# An antibody Fv against a Streptomyces HicA toxin

The binder covers a mixed surface of helices, strands and loops, where exposed hydrophobic side chains lie among charged ones. That surface belongs to a HicA family toxin from a Streptomyces type II toxin-antitoxin system, and the sequence may represent just one domain.

Target: MVGRELKPSEHPKKDVRHVLEKWASQGWVVRKEGHWGKLYCPCEGLCTAIPIAGSPQNEGAHARKVDRLASRCPLPPDAPNRSLTGRARD

Starting Fv: VH: EVQLVESGGGLVQPGGSLRLSCATSGFTISESSLSWVRQPPGKALEWLGFILNEQVGDTTEYSASVKGRFSISRDNSQSILYLQMNTLRAEDSATYYCARGFNLRMDFKYWGQGTSVTVSS VL: DIVMTQSPSSLAVSAGEKVTMSCKSSQSFSGYSYLNFYIAWYQQKPGQSPKLLIYWLTTRYSGVPDRFTGSGSGTDFTLTINGVQAEDLAVYYCKQNSDQPTFGGGTKLELK

Co-folded model of the target and the binder:
Amino acid sequence: MVGRELKPSEHPKKDVRHVLEKWASQGWVVRKEGHWGKLYCPCEGLCTAIPIAGSPQNEGAHARKVDRLASRCPLPPDAPNRSLTGRARD
Amino acid sequence: EVQLVESGGGLVQPGGSLRLSCATSGFTISESSLSWVRQPPGKALEWLGFILNEQVGDTTEYSASVKGRFSISRDNSQSILYLQMNTLRAEDSATYYCARGFNLRMDFKYWGQGTSVTVSS
Amino acid sequence: DIVMTQSPSSLAVSAGEKVTMSCKSSQSFSGYSYLNFYIAWYQQKPGQSPKLLIYWLTTRYSGVPDRFTGSGSGTDFTLTINGVQAEDLAVYYCKQNSDQPTFGGGTKLELK
């Protein structure tokens, strides 16, 4: 059922690729599941898992929903300083 | 306290089979991603395969060197991870470790002490 | 598979010196904006199991002294020990953690 890891770049829709790249940079992992995939949090028990549509009716709305749901998950206590490698100056 | 203890290693003839066990404690085995890693004497570490969390369907993956010959399973009620090794070859001689990943990306923060497997006539 | 190449294969230094060892991947983790989550470093002392030192490229694991520093970008990654101590004698392995993890060949650290 759950398959290989998916790269954010494999998603056909730009807005979805962008949100997946954002959360992948925070340690989240996308795996193939169902029609396209699921975005899993970096928590030890995988406390947050978000279905990702391959062909959403509204890709912007889907991306905003994914972003909202992912932002509810606390980061692991030892999360890396992503700002140094991710150019988070902004 | 998290502990992993491998057992079941020994001497086996080429073409034979052996099942290794990894007894676990201090965490919920079904909520963890677990791997087997081996190290031939004096050589580098080699990842062999994993079994992922139950939440993601206990998905297994194997390295090309062992795919089709080795299989990984676990007994959640006994808290034991298994490595079934079939069609053993001399190049399978190594110390075998079980390792617990930090997350789905296999950052191995916990290791067992290893069990030795020797494949020879 | 992604091949991880470590250099040098061994080195000898005096206590207190700065040590740098290299790990190179056979291909970039292109298509990932989260490269720093793919690289880890392990320490293995003679007769012992490996121990995690660094994960997510730069994050020290619990209990690892701050003299150990991970860095790198692209295909080039570095472990630095700033002020080597006798207890640091070990083989050091890098590992990438994309689709299937692969380890480097190791760098053996010796004291003169």

Binder residues are marked heavy or light and numbered sequentially along each chain, not by an antibody scheme. All other residues are the target's. Every structure and change in binding here comes from computation, not measurement.

Initially, the heavy chain covers V2, V29, R31, Y40, E44 and L46, while the light chain lies over K7, P8, A24 to G27 and D78 to P80. Each candidate is built from and compared with the reference, the best design so far.

## CDR-L1 and the heavy-chain loops

What does light N36->V do? Predicted affinity is about the same, and the reference stays. Neither side chain touches the target steadily in this part of CDR-L1, so trading a polar group for a hydrophobic one probably matters little.

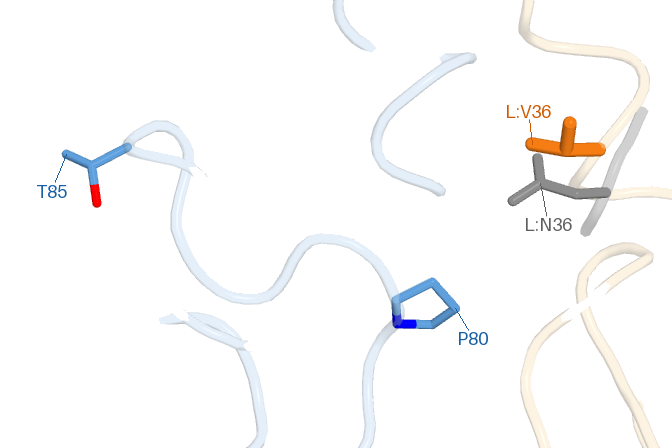
Light N36->V near target P80 and T85, with the old side chain gray, the new one orange and target residues blue. In every panel, a dashed line is a polar contact in that particular model; only those that persist from model to model count as bonds in the text.

How does heavy L52->I / light Y34->G / light D99->V fare? It is predicted to bind far more weakly. In the reference, heavy L52 rests against R31, light Y34 covers P8, A24 and S25, and light D99 grazes R4 and E5. Losing the tyrosine ring could be costly, but the candidate cannot be placed reliably and no swap is isolated.

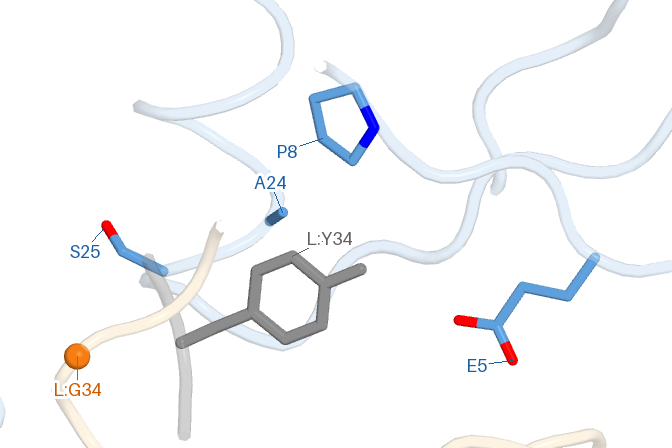
Light Y34->G with target E5, P8, A24 and S25, the candidate overlaid on the earlier pose.

What about heavy G101->R / heavy R105->H / light S33->T? This set is expected to reduce affinity sharply, and its pose is uncertain. Heavy R105 normally lies on V29 and hydrogen-bonds to the W28 backbone, which a shorter histidine may not reach. Heavy G101 has no steady contact, though replacing glycine could reshape CDR-H3, and light S33 only brushes E21.

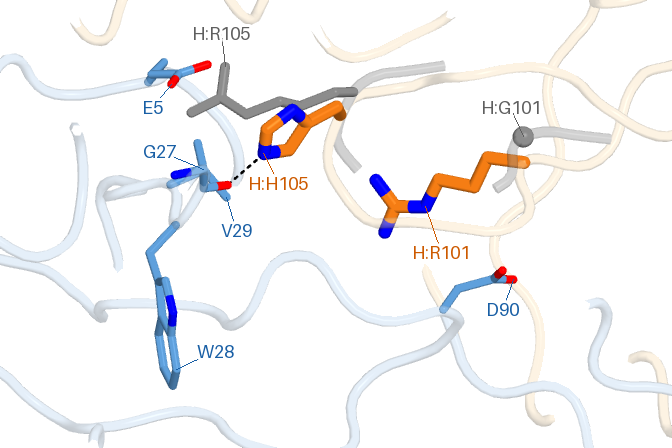
Heavy R105->H / heavy G101->R with target E5, G27, W28, V29 and D90.

Where does heavy N103->V / light G31->H / light S33->R stand? It is far inferior by the score, with no dependable pose. Heavy N103 sits against P42 in the reference, while light G31 skims K7 and S9. Both light-chain swaps add bulk close to the target, so crowding is one possible cause.

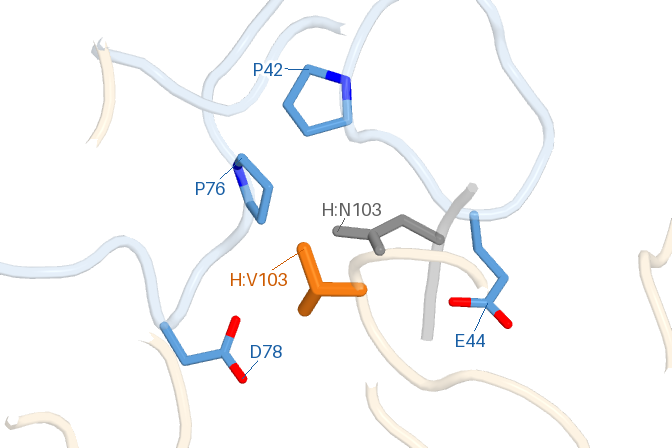
Heavy N103->V with target P42, E44, P76 and D78, the candidate overlaid on the earlier pose.

## Around L46, E44 and D78

What follows from heavy Q55->Y / heavy K109->I / light D99->G? Much weaker binding is predicted, and the placement is unclear. Heavy Q55 in CDR-H2 touches L46 and hydrogen-bonds to its backbone, while heavy K109 forms a salt bridge with E44. Isoleucine cannot keep that charge pair, although the other swaps may share the blame.

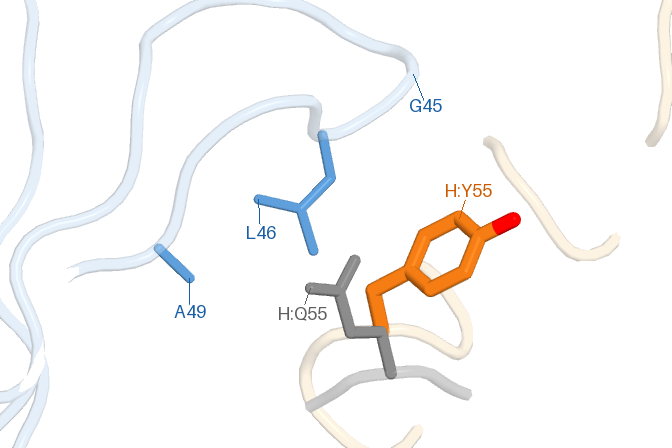
Heavy Q55->Y with target G45, L46 and A49.

How does heavy F102->K compare? It is expected to enhance affinity and becomes the reference. In CDR-H3, the phenylalanine merely lay against D78, whereas lysine forms a salt bridge with it. A positive charge appears to suit this acidic spot better than a neutral ring.

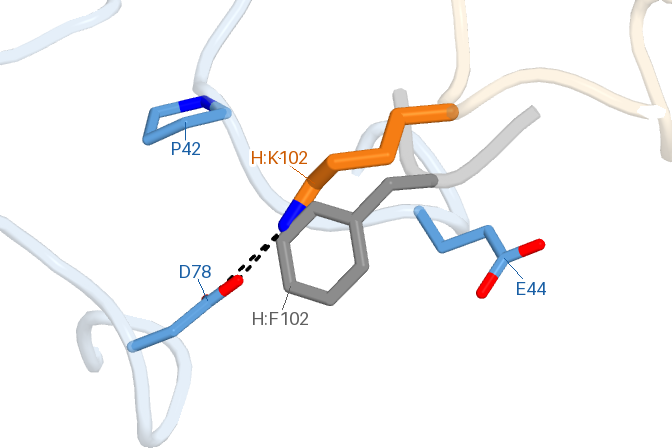
Heavy F102->K with target P42, E44 and D78.

What happens with heavy V56->A / light N36->V / light Y38->F? The candidate is far inferior by the score and has no trustworthy pose. It trims the CDR-H2 valine that packs against V2 and Y40, and removes the light Y38 hydroxyl that can bond to E5. The light-chain valine was neutral earlier, casting suspicion on the other swaps.

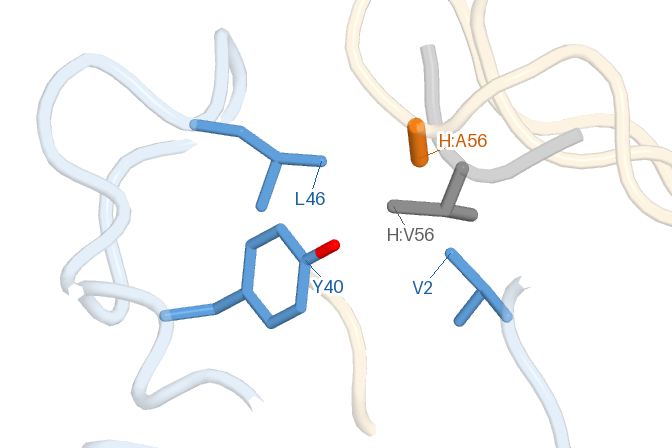
Heavy V56->A with target V2, Y40 and L46.

And heavy V56->A alone? This too is predicted to bind much more weakly, again without a clear placement. In this reference, valine's branched side chain seems needed against V2 and Y40, and its loss could account for the previous result.

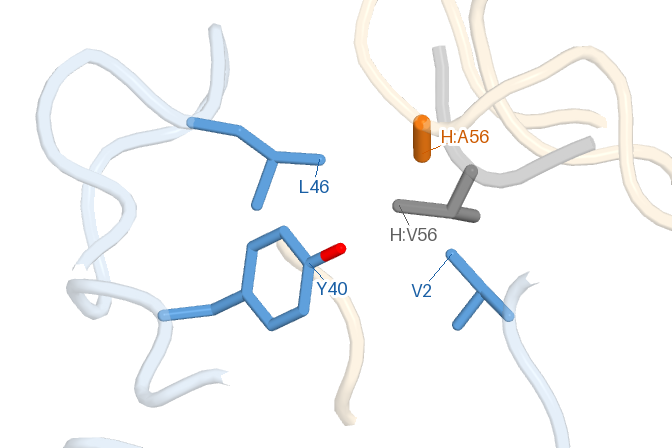
The single swap heavy V56->A with target V2, Y40 and L46.

What is the effect of heavy K102->L? A large reduction in affinity is expected, and no reliable pose emerges. Leucine cannot form the salt bridge with D78. The original phenylalanine was also uncharged yet held a pose, so leucine may additionally lack the ring's packing surface.

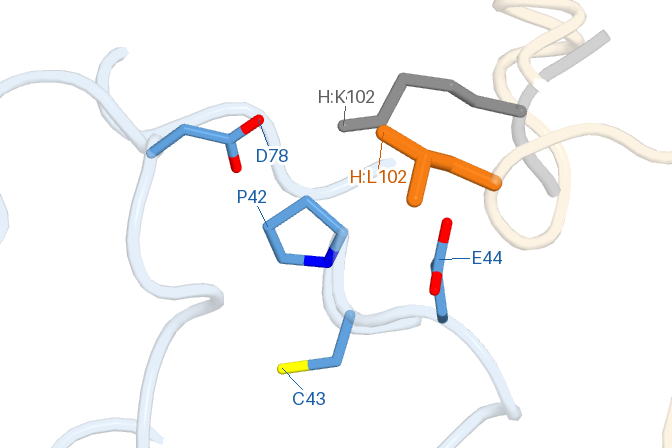
Heavy K102->L with target P42, C43, E44 and D78.

## The P80 patch and the R31 strand

How does light F37->L fare? It is level by the score and is not kept. The CDR-L1 ring spans S25, Q26, G27 and P80, while leucine retains only S25 and P80. Light Y38 also loses its hydrogen bond to E5. A smaller hydrophobic group apparently suffices here.

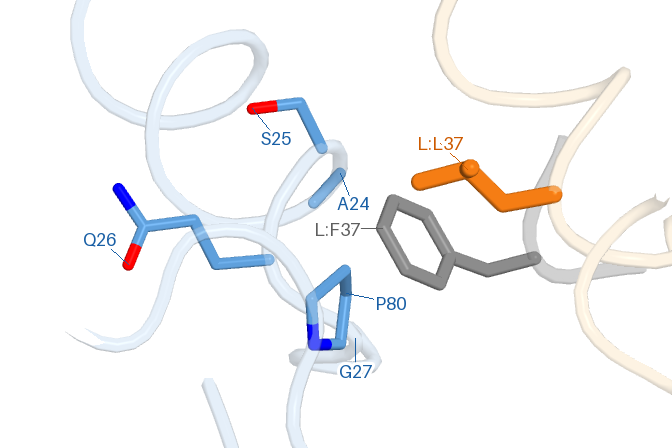
Light F37->L with target A24, S25, Q26, G27 and P80.

What does heavy F50->E do? It is expected to reduce affinity greatly. The phenylalanine only grazes R31, and although glutamate could in principle pair with arginine, the candidate has no convincing pose. The ring may instead support the antibody's own loops, a role that target contacts would not reveal.

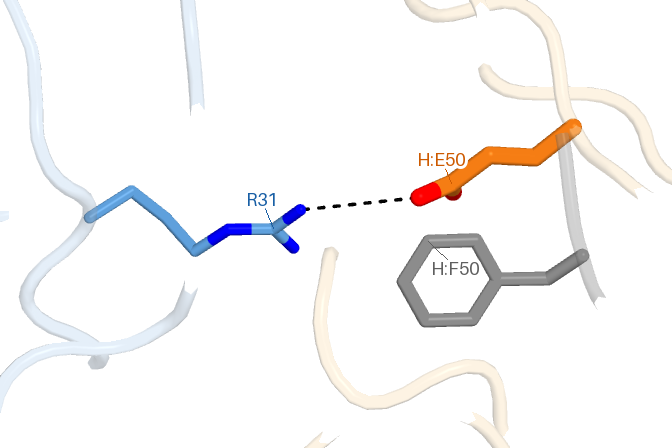
Heavy F50->E beside target R31.

## The loop from E44 to L46

What comes of heavy S32->F? It is predicted to bind more weakly. This CDR-H1 serine has no steady contact, whereas phenylalanine presses on E44 and G45. Heavy K109 adds packing against E44, and light D99 gains contacts with R4 and R31. These gains do not explain the decline, though a nonpolar ring may be a poor neighbor for glutamate.

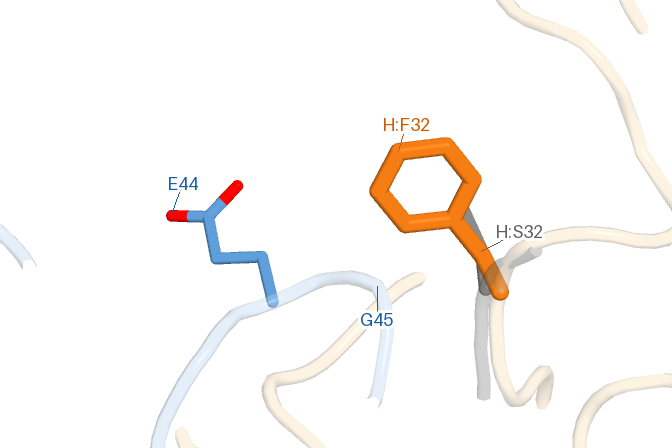
Heavy S32->F with target E44 and G45, the old binder overlaid on the new pose.

Where does heavy N53->R land? It is far inferior by the score, and its placement is doubtful. The compact asparagine in CDR-H2 nestles against L46, where a long, charged arginine may not fit.

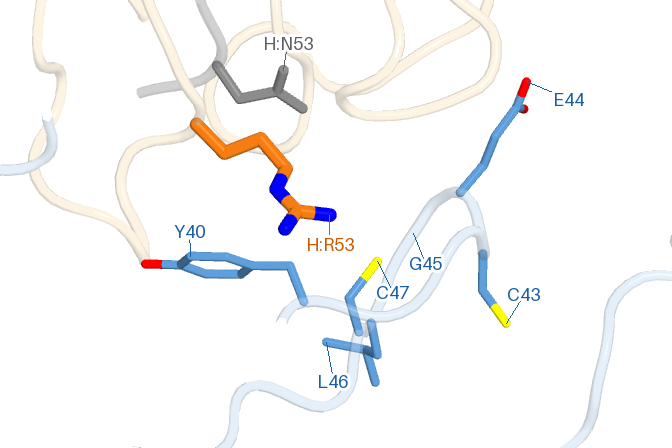
Heavy N53->R with target Y40 and C43 to C47.

What about heavy S33->H / heavy Q55->K / heavy V56->A? The candidate is predicted to bind more tightly, and all three swaps enter the reference. Histidine packs against L46 and hydrogen-bonds to the E44 backbone, where serine made no steady contact. Lysine keeps the glutamine's packing on L46 and restores a backbone hydrogen bond missing from the preceding reference. Light D99 also settles against R4.

Alanine now only brushes V2, Y40 and L46. Since that swap was damaging alone, its companions probably compensate, but neither can be credited separately.

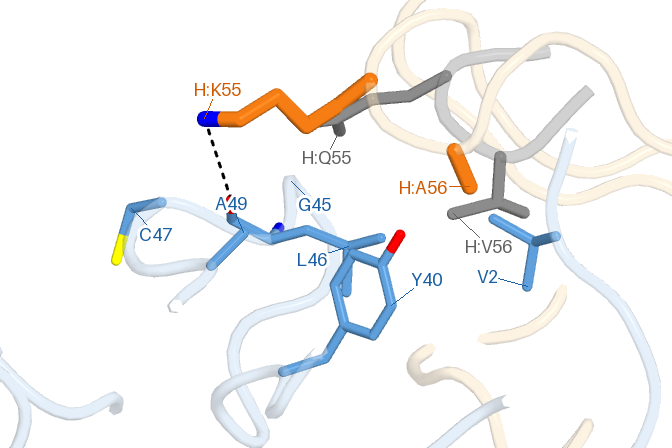
Heavy Q55->K / heavy V56->A with target V2, Y40, G45, L46, C47 and A49.

## CDR-L1 and the wider interface

How does light G31->Y compare? Predicted affinity is essentially unchanged, so the reference stands. Glycine skims K7, while tyrosine finds no steady partner. Gains elsewhere, including a salt bridge from heavy E61 to R31, may be offset by losses such as the hydrogen bond from heavy N53 to G45.

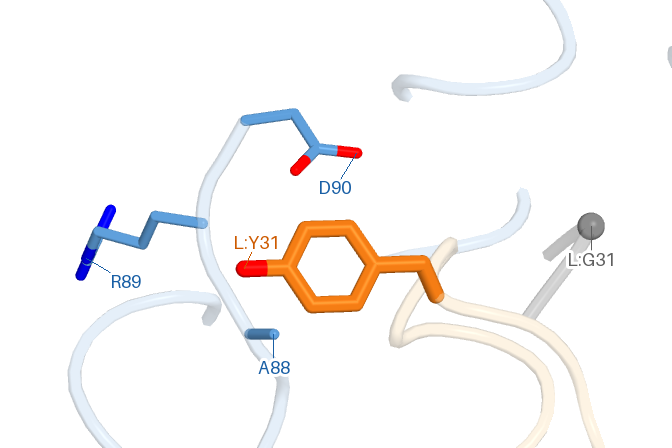
Light G31->Y with target A88, R89 and D90, the old binder overlaid on the new pose.

What does light L35->S do? It is expected to enhance affinity and is carried forward. Neither residue touches the target steadily, so the effect is probably indirect, perhaps through the shape of CDR-L1. Heavy E61 gains a salt bridge to R31 and light S98 a backbone hydrogen bond to K7. Meanwhile, light Y38 lets go of E5, and light D99 of R4.

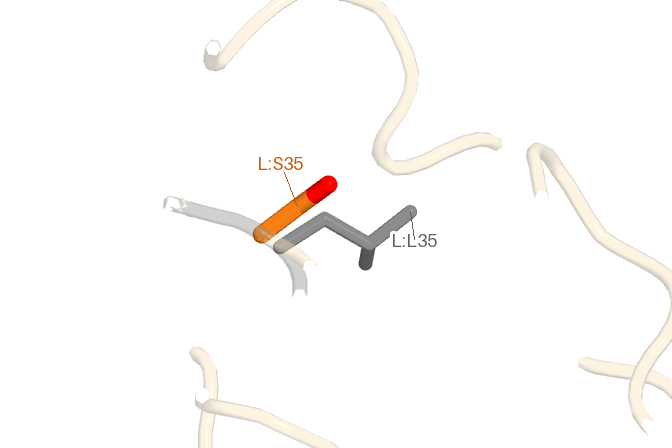
Light L35->S, with no target residue close enough to draw.

What follows from heavy K55->W / light F37->G / light Y55->K? The candidate is predicted to bind far more weakly and cannot be positioned with confidence. It disturbs three contacts together: heavy K55 on L46, light F37 across S25 to G27 and P80, and framework residue light Y55, which packs against and hydrogen-bonds to D78. Their individual costs cannot be separated.

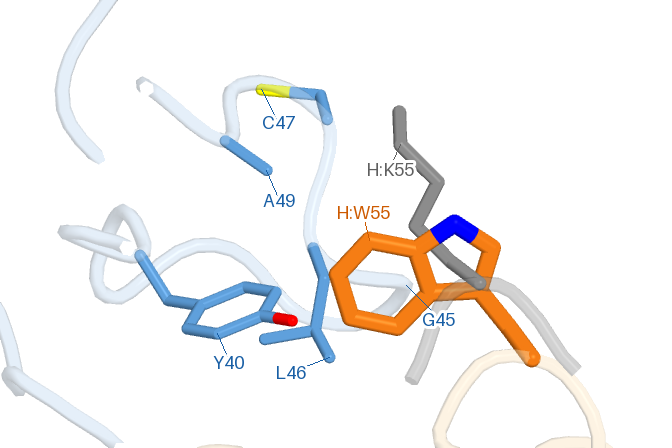
Heavy K55->W with target Y40, G45, L46, C47 and A49.

How does heavy I29->L / heavy E31->D / light G31->Y fare? It is far inferior by the score. The swapped residues make little contact before or after, with only heavy position 31 grazing E44 and G45. Elsewhere, heavy N53 loses its bond to G45, heavy K109 its salt bridge to E44, and light Y32 its packing on K7. These losses may outweigh new packing on V29, K22 and S25.

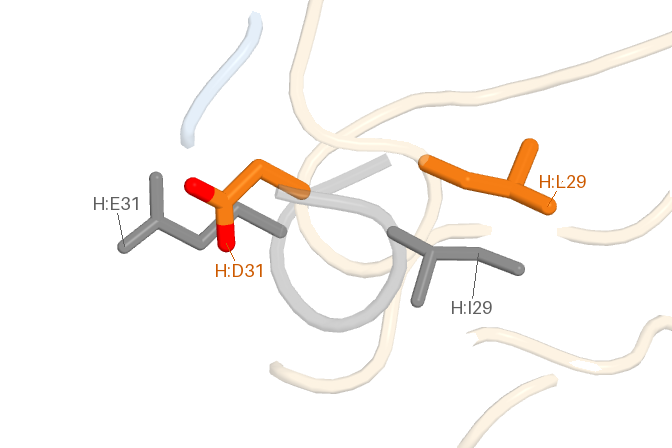
Heavy E31->D / heavy I29->L, with no target residue close enough to draw.

## What this surface wants

The best design carries heavy S33->H / heavy Q55->K / heavy V56->A / heavy F102->K / light L35->S. It is far superior to the start by the score, and its modelled interface is moderately confident.

Final Fv: VH: EVQLVESGGGLVQPGGSLRLSCATSGFTISESHLSWVRQPPGKALEWLGFILNEKAGDTTEYSASVKGRFSISRDNSQSILYLQMNTLRAEDSATYYCARGKNLRMDFKYWGQGTSVTVSS VL: DIVMTQSPSSLAVSAGEKVTMSCKSSQSFSGYSYSNFYIAWYQQKPGQSPKLLIYWLTTRYSGVPDRFTGSGSGTDFTLTINGVQAEDLAVYYCKQNSDQPTFGGGTKLELK

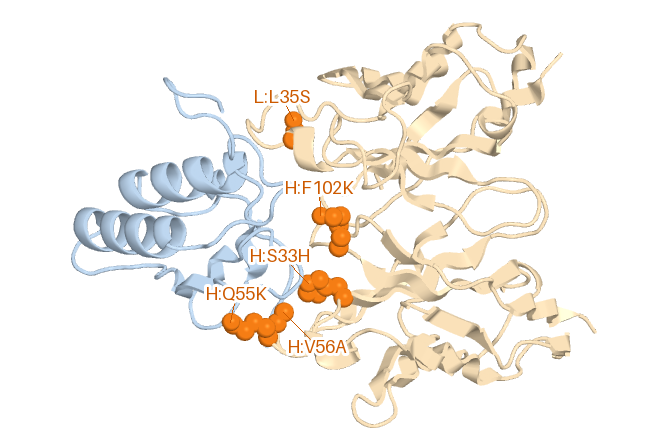
The final complex, with the target pale blue, the binder pale orange and side chains changed from the start as orange spheres.

The predictions favor positive side chains opposite the acidic residues: heavy K102 at D78, heavy R100 and heavy K109 at E44, and heavy R105 at E5. Heavy E61 supplies the reverse pairing at R31. Around L46, they favor residues that both pack and hydrogen-bond to the target backbone, as heavy H33, heavy N53 and heavy K55 do.

Hydrophobic cover comes from heavy L104 on V29, Y40 and L46, and from light Y32, light Y34, light F37 and light W56 across the K7, A24 and P80 patches, with leucine tolerated at light 37. Light Y55 adds a hydroxyl for D78.

The predictions argue against leucine at heavy 102, glutamate at heavy 50, arginine at heavy 53 and phenylalanine at heavy 32. They also discourage shrinking heavy V56 without accompanying swaps around the L46 loop.